# Fitting an antibody to a DUF982 protein

How does a binder cover a mostly helical surface where greasy side chains sit among lysine, arginine and glutamate? It must bury nonpolar atoms without stranding charges away from water. That is the problem posed by this site on a DUF982 domain-containing protein from Mesorhizobium. Every structure and change in binding here is computed, not measured.

Target sequence: MAPIWFVPPVFVKTETGVRHGCNNAKEALEQLKIWTRRGPRWHKAVTLCLSALEGDSIDPHIIRKAFEAAAKEANVYLSPE

Starting antibody Fv: VH: EVQLVESGGGVVQPGRSLRLSCAASGFTVRDDDMHWVRQAPGKGPEWVAVISSGEGNKHSADSVKGRFTISRDNSFNTLYLQMNSLGPEDTAVYYCARALELIYPGHPSMLFTFWGQGTLVTVSS VL: QSVLTQPPSVSGAPGQRVTISCTGSSSNVIASLQIHWYQQLPGRAPKLLIFDDHVRMSGVPDRFSGSKSGTSASLAITGLQTEDEAYYYCQSSLGGGLAVVFGGGTKVTVL

Folding the sequences together gives this model.
């Protein structure tokens, strides 16, 4: 399977305040699993990321959009500049 | 397609050793925390061991500590479970699994997101 | 004591609702834990169905739902179908995350 890449990356603020770019479902899930705000956007993003990592064919733009929404819900989203 | 295929199960006598393998495809085992989970006949699953991503730190359940060793070979993308001093209580289907650890208010929670098909180990005289 | 307790079996006719409970050795422990649910079809590995008490995995029908009160967690199946006949397990992590525990399982029988 081709890699699942976010184009462009989604940028988030880490626990230490550092700007971090997330490029794919695995990197997104590494961020999602430590966030404490877990609303409906978080639920959708996690389930999509897990499905992608299990090998389901999911359009990366759908996953990226869901992850971006989860980051905004968690108040950790950073604009690209 | 992601796959986990366990092998190496069989019937063994008490006190003997057995090595299980879990061949992974569709992802790189070094990049995930990988687990063994077993299920005795008619019972719920029981967690056995984990090897962490990257550095490969290992932990095992008290019920198997000192007898079972988890390991991996990144060249063959394969997870192993070396089982020594087997007894009848070790009879079970053994699964390898991927997991997700969620950090929830200071109480990490582990969930097993993908499981292989399992391999049966029977310890009997 | 870290055992999660489930009823050994529940049954219902097609179209009915069944519920499966999951209780810990102390009622207050359940309130502080996240409960995950697995379905195990005959002859197959367990499959993650619901996590974090109530979040359905992709592809899980909405007739499956999870909930938690202060004393127990529950999995409900509404509109019961013959393909729902399986074993169901609850699972959690105790004390620091390495104490993974599963319930003993509940067989759902469709009459």
């Amino acid at each position: 399977m081709a890699p699942i890449w976010f184009v462009p990356p989604v940028f988030v603020k880490t626990e230490t305040g550092v700007r971090h770019g997330c490029n794919n479902a695995k990197e997104a899930l590494e961020q999602l699993k430590i966030w404490t705000r877990r609303g409906p956007r978080w639920h959708k993003a996690v389930t999509l990321c897990l499905s992608a990592l299990e090998g389901d064919s999911i359009d990366p733009h759908i996953i990226r959009k869901a992850f971006e929404a989860a980051a905004k819900e968690a108040n950790v989203y950073l604009s690209p500049e | 397609e992601v796959q986990l295929v366990e092998s190496g199960g069989g019937v063994v006598q008490p006190g003997r050793s057995l090595r299980l393998s879990c061949a992974a495809s569709g992802f790189t085992v070094r990049d995930d925390d990988m687990h063994w989970v077993r299920q005795a006949p008619g019972k719920g699953p029981e967690w056995v061991a984990v090897i962490s991503s990257g550095e490969g730190n290992k932990h095992s359940a008290d019920s198997v500590k000192g007898r079972f060793t988890i390991s991996r070979d990144n060249s063959f993308n394969t997870l192993y479970l070396q089982m020594n001093s087997l007894g009848p209580e070790d009879t079970a289907v053994y699964y390898c699994a991927r997991a997700l650890e969620l950090i929830y208010p200071g109480h990490p929670s582990m969930l097993f997101t993908f499981w292989g098909q399992g391999t049966l180990v029977t310890v009997s005289s | 004591q870290s055992v999660l307790t489930q009823p050994p079996s529940v049954s219902g006719a097609p179209g009915q609702r069944v519920t499966i409970s999951c209780t810990g050795s102390s009622s207050n422990v359940i309130a502080s834990l996240q409960i995950h649910w697995y379905q195990q079809l005959p002859g197959r590995a367990p499959k993650l169905l619901i996590f974090d008490d109530h979040v359905r995995m992709s592809g899980v029908p909405d007739r499956f739902s999870g909930s938690k009160s202060g004393t127990s967690a529950s999995l409900a199946i509404t509109g019961l179908q013959t393909e729902d006949e399986a074993y169901y397990y609850c699972q959690s992590s105790l004390g620091g995350g390495l104490a993974v525990v599963f319930g003993g399982g509940t067989k759902v029988t469709v009459l």

HC and LC mark the binder's heavy and light chains; residues without either label belong to the target. Numbering is sequential along each chain. Each mutant is made from, and compared with, the current lead, the best design so far.

## CDR-H1 and CDR-H3

Q: If the current lead acquires HC D32E, which way does binding move?

A: Downward, most likely. Both acids form a salt bridge from CDR-H1 to K26, but the mutant loses the hydrogen bond from HC R98 to the L53 backbone. The longer side chain may shift the fit. Aspartate stays.

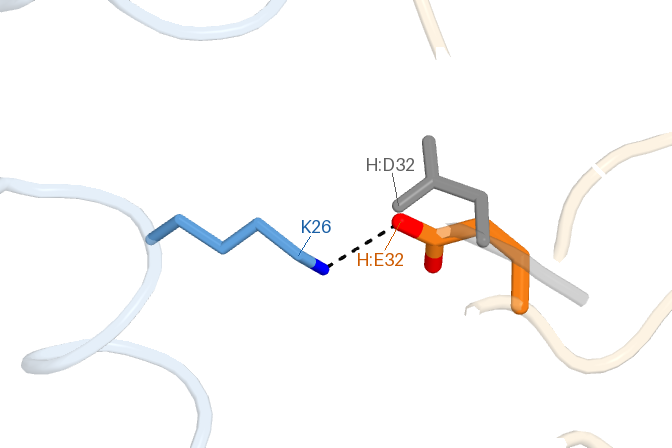
HC D32E is shown beside K26, with the old side chain gray, the new one orange and target residues blue. In every panel, a dashed line is a polar contact in that particular model; a bond that most other predictions lack is treated as absent in the text.

Q: Would HC L102R help or hurt the interaction?

A: Hurt badly, the prediction says. This CDR-H3 leucine rests against K33 and W42, whereas the arginine mutant has no reliable pose. A positive charge probably sits poorly beside that lysine.

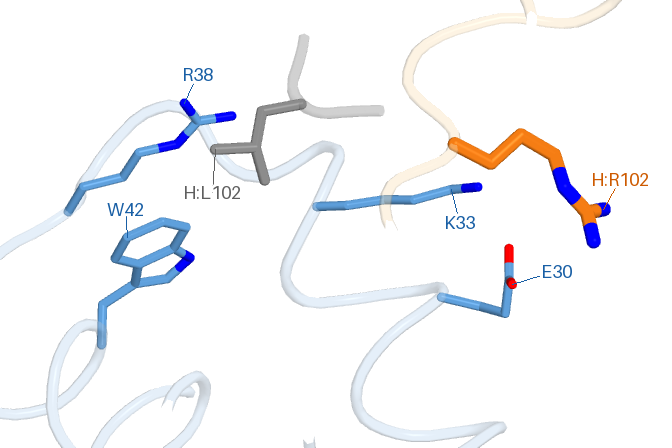
HC L102R is overlaid on the earlier pose, with E30, K33, R38 and W42.

## Around CDR-L2 and the heavy-chain loops

Q: Does HC Y104D/LC V55K strengthen, weaken or preserve binding?

A: Weakens it greatly, by this estimate. In the current lead, the CDR-H3 tyrosine lies against R38 and the CDR-L2 valine against H43. With both replaced by charged residues, the placement becomes uncertain, and neither mutation can be blamed alone.

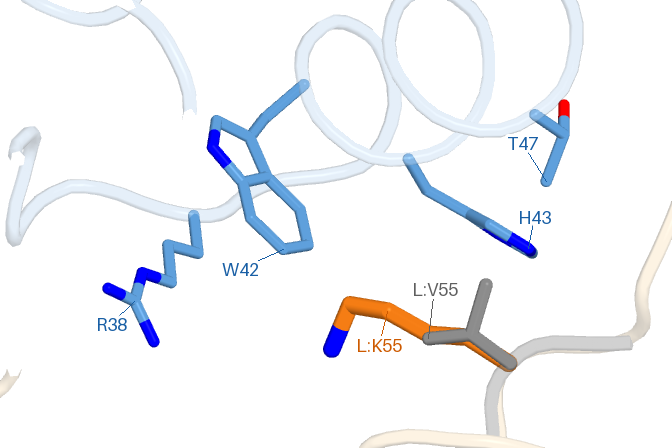
LC V55K is shown with R38, W42, H43 and T47.

Q: Judge LC H54Q/LC M57Y: does binding drop?

A: Yes, predicted binding drops steeply. In CDR-L2, the histidine only grazes H43, while the methionine covers L50. A rigid ring may fit worse than flexible methionine, but this double mutant offers no dependable structure to check.

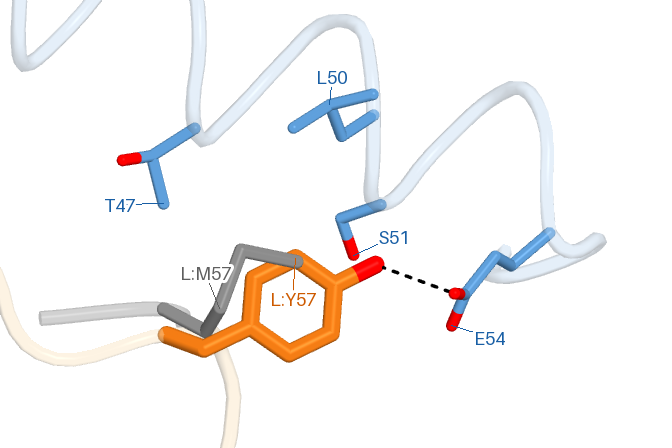
LC M57Y is shown with T47, L50, S51 and E54.

Q: Suppose the current lead takes on HC F114L: where does binding go?

A: Probably nowhere; the prediction stays flat. Leucine gives up the CDR-H3 ring's contact with E54. New packing of HC V2 against G55 and HC R98 against L53 may compensate. The mutation is not kept.

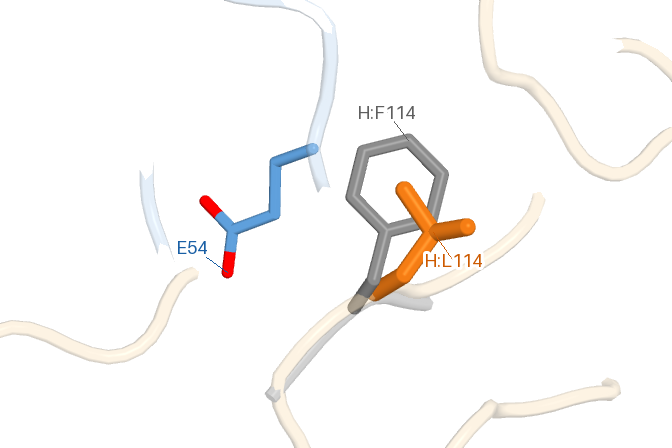
HC F114L is shown with E54.

Q: Would HC L102K/LC F51L help or hurt?

A: It is predicted to hurt severely, and no convincing pose emerges. Lysine puts a charge where leucine meets K33 and W42, echoing the arginine mutant. The framework mutation removes a ring spanning W42, V46 and T47. Either could be costly.

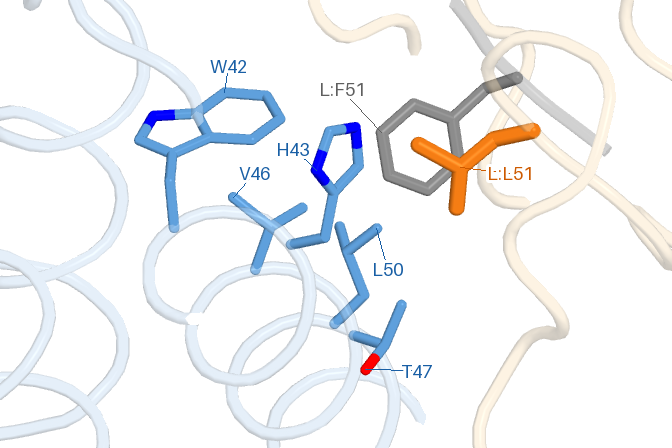
LC F51L is shown with W42, H43, V46, T47 and L50.

Q: What is the best estimate for HC D32Y/LC V55D: stronger, weaker or unchanged?

A: Much weaker, as computed. Tyrosine cannot keep the salt bridge to K26, and aspartate replaces the nonpolar group next to H43. Without a trustworthy pose or separate mutants, their shares remain unknown.

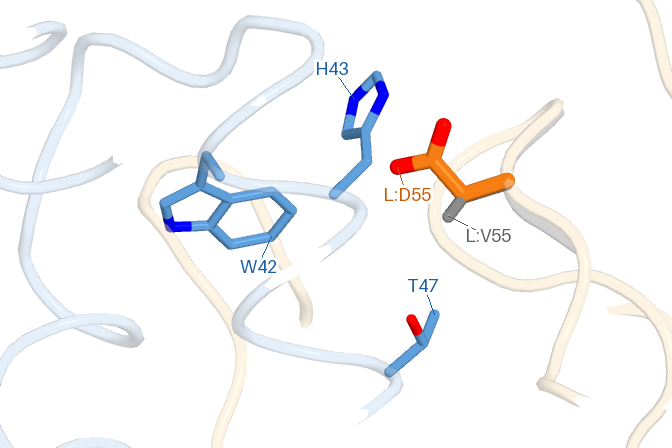
LC V55D is overlaid on the earlier pose, with W42, H43 and T47.

## Along CDR-H3

Q: Consider HC L100E: does binding fall?

A: Yes, modelled binding falls sharply. Leucine nestles against L29 and K33, and the glutamate mutant finds no settled position. Burying a carboxylate probably costs more than the nearby lysine can repay.

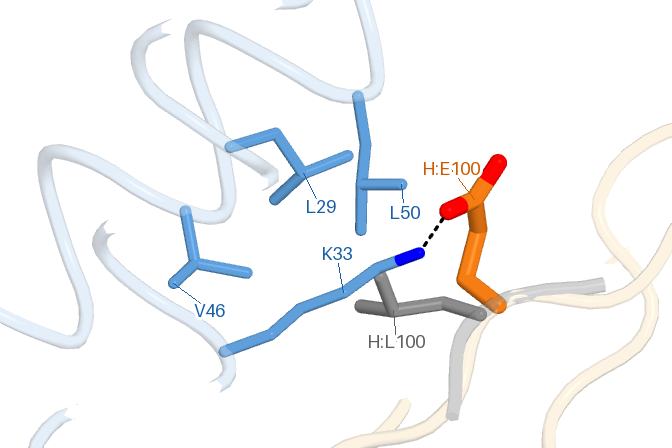
HC L100E is shown with L29, K33, V46 and L50.

Q: With HC Y104E/HC F114N/LC F51Y, which direction does binding take?

A: Far downward, by prediction. The rings facing R38 and E54 disappear, and the ring over W42, V46 and T47 gains a hydroxyl. The complex is too uncertain to show which change matters.

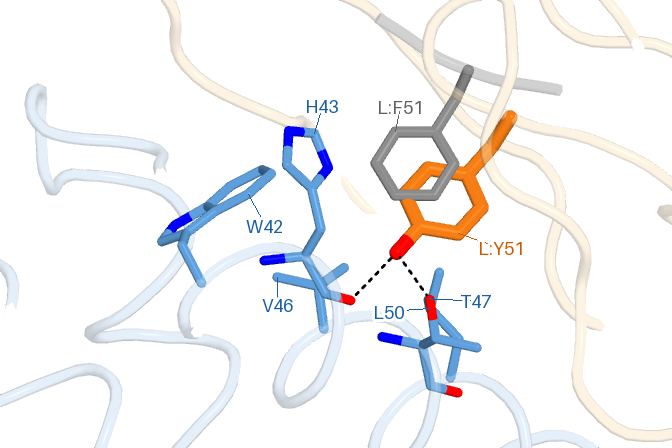
LC F51Y is shown with W42, H43, V46, T47 and L50.

Q: Is HC L100A/HC I103Q a help or a hindrance?

A: A large hindrance, as modelled, with no clear binding mode. Alanine offers L29 and K33 less surface, and glutamine brings a polar amide to the position touching I34. Lost nonpolar packing at either site is a plausible cause. The starting design remains the current lead.

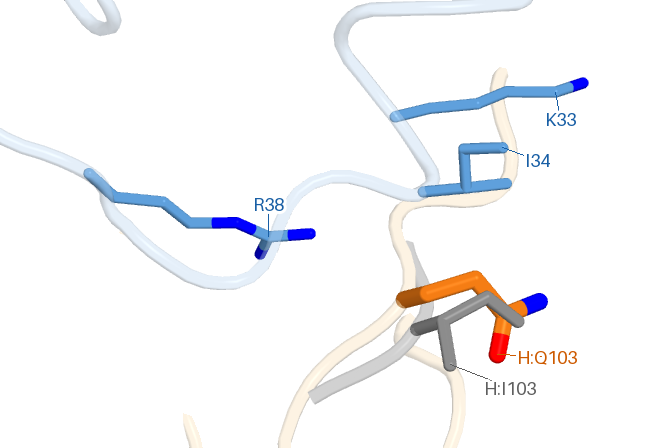
HC I103Q is shown with K33, I34 and R38.

Q: Would HC I103H/HC T113S strengthen, weaken or preserve binding?

A: Strengthen it, by this estimate, and both mutations carry forward. Like isoleucine, histidine leans on I34 and uses its backbone to hydrogen-bond with R38 and the K33 backbone. Serine merely brushes L50 and E54, where threonine presses against L50. These contacts do not explain the gain.

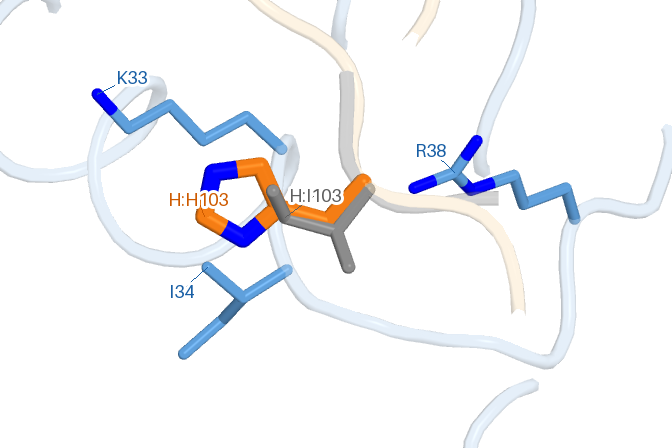
HC I103H is shown with K33, I34 and R38.

Q: Judge HC L102F: does binding drop?

A: No, predicted binding holds steady. The ring keeps K33 and W42 and also reaches R38 and V46, while LC D52 gains a hydrogen bond to H43. However, HC L100 loses K33, LC F51 loses W42, and HC D32 approaches the like-charged E30. These changes may cancel, and the current lead stands.

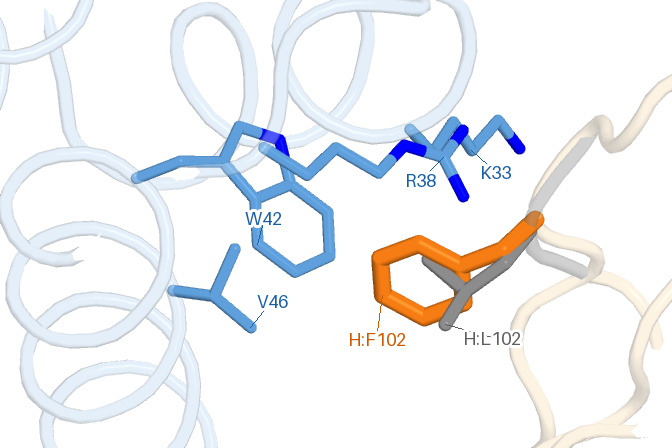
HC L102F is shown with K33, R38, W42 and V46.

Q: If the current lead acquires HC G106D, which way does binding move?

A: It is expected to stay level. Neither residue makes lasting contact with the target, which may be why the charge is tolerated. Glycine stays.

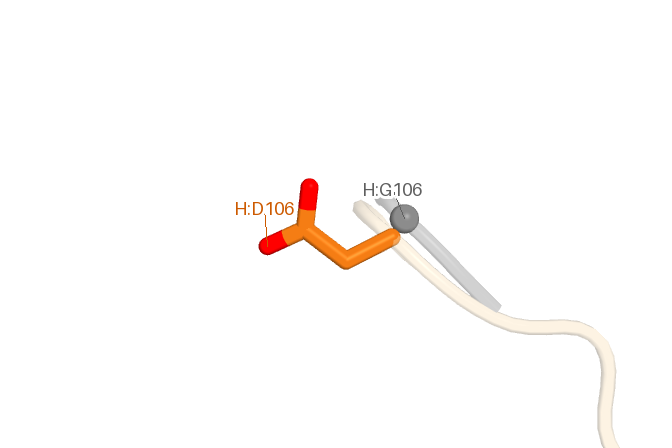
HC G106D is shown with no target residue close enough to draw.

## Where CDR-H3 and CDR-L2 share a helix

Q: Would HC L102F/LC V55A/LC S58T help or hurt?

A: Help, by prediction, and this becomes the current lead. Phenylalanine adds V46 to the K33 and W42 contacts, alanine still meets H43, and threonine preserves the CDR-L2 hydrogen bond to S51. LC D52 now lies against H43 and hydrogen-bonds to it, while LC F51 loses W42 and T47. Since HC L102F alone is neutral, the gain seems to need at least one LC mutation, perhaps together with the ring.

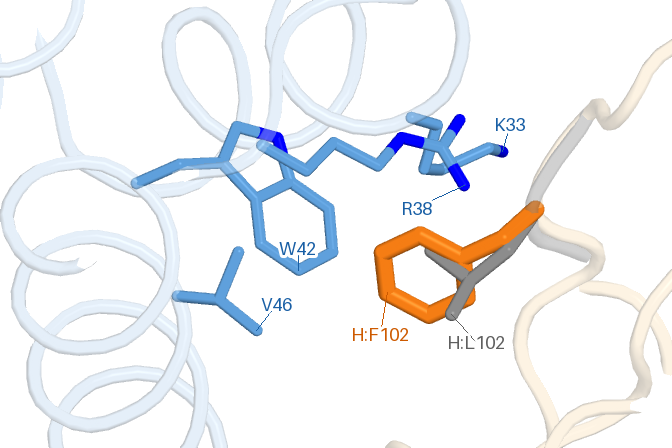
HC L102F is shown in this triple mutant with K33, R38, W42 and V46.

Q: What is the best estimate for HC L100V: stronger, weaker or unchanged?

A: Stronger, as computed, so valine is kept. In the current lead, leucine touches L29 and L50; valine touches L29 and K33, and LC F51 regains T47. A shorter side chain that is still nonpolar may fit better alongside HC F102.

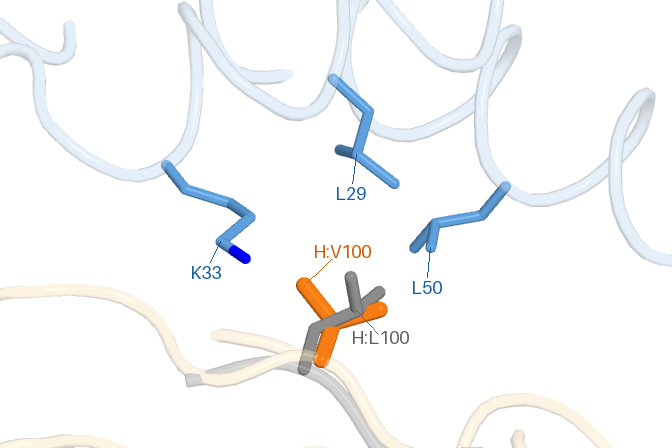
HC L100V is shown with L29, K33 and L50.

Q: Consider HC Y104S/LC D52Y: does binding fall?

A: Yes, predicted binding falls a long way, and neither mutation is kept. HC Y104 both packs against R38 and hydrogen-bonds to it, whereas serine only skims W35 and R38. The new LC tyrosine trades a hydrogen bond to H43 for one to R38 and contacts R38, W42 and H43, while HC P105 reaches T36. The new contacts apparently cannot replace the old, though neither mutation is tested alone.

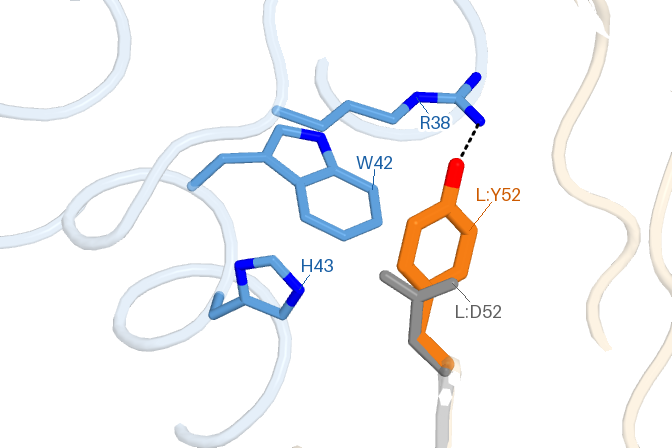
LC D52Y is shown with R38, W42 and H43.

## The whole interface

The best design carries HC L100V/L102F/I103H/T113S and LC V55A/S58T, and is predicted to bind far better than the start.

Final sequence: VH: EVQLVESGGGVVQPGRSLRLSCAASGFTVRDDDMHWVRQAPGKGPEWVAVISSGEGNKHSADSVKGRFTISRDNSFNTLYLQMNSLGPEDTAVYYCARAVEFHYPGHPSMLFSFWGQGTLVTVSS VL: QSVLTQPPSVSGAPGQRVTISCTGSSSNVIASLQIHWYQQLPGRAPKLLIFDDHARMTGVPDRFSGSKSGTSASLAITGLQTEDEAYYYCQSSLGGGLAVVFGGGTKVTVL

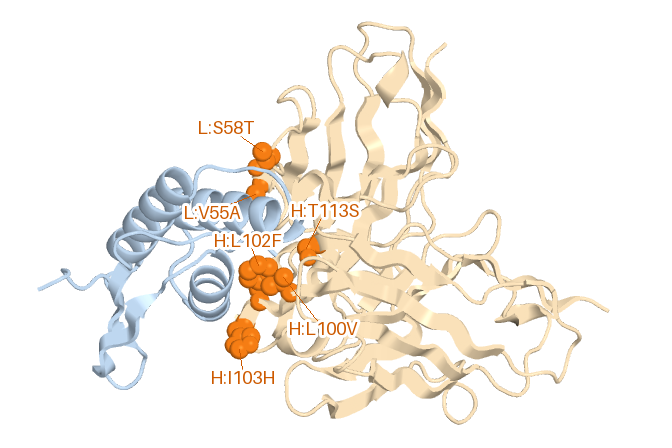
The final complex shows the target in pale blue and the binder in pale orange, with side chains that differ from the start as orange spheres.

The predictions favor uncharged side chains along the central CDR-H3 contacts: a compact nonpolar residue at HC 100 against L29 and K33, leucine or phenylalanine at HC 102 against W42, and tyrosine at HC 104 against R38. HC 103 supplies backbone hydrogen bonds and covers I34, as either isoleucine or histidine.

Around that core, they favor aspartate at HC 32 for K26 and a small nonpolar residue at LC 55 beside H43. The best design also retains LC F51 over V46 and T47, LC D52 at H43 and LC M57 over L50, although the evidence for these LC positions, HC 103 and HC 104 comes only from combined mutations.

Above all, the predictions argue against lengthening the acid at HC 32, placing an acid at HC 100 or placing a positive charge at HC 102. On this target, a nearby lysine or arginine often serves as a packing surface, so an opposite charge is not automatically its best partner.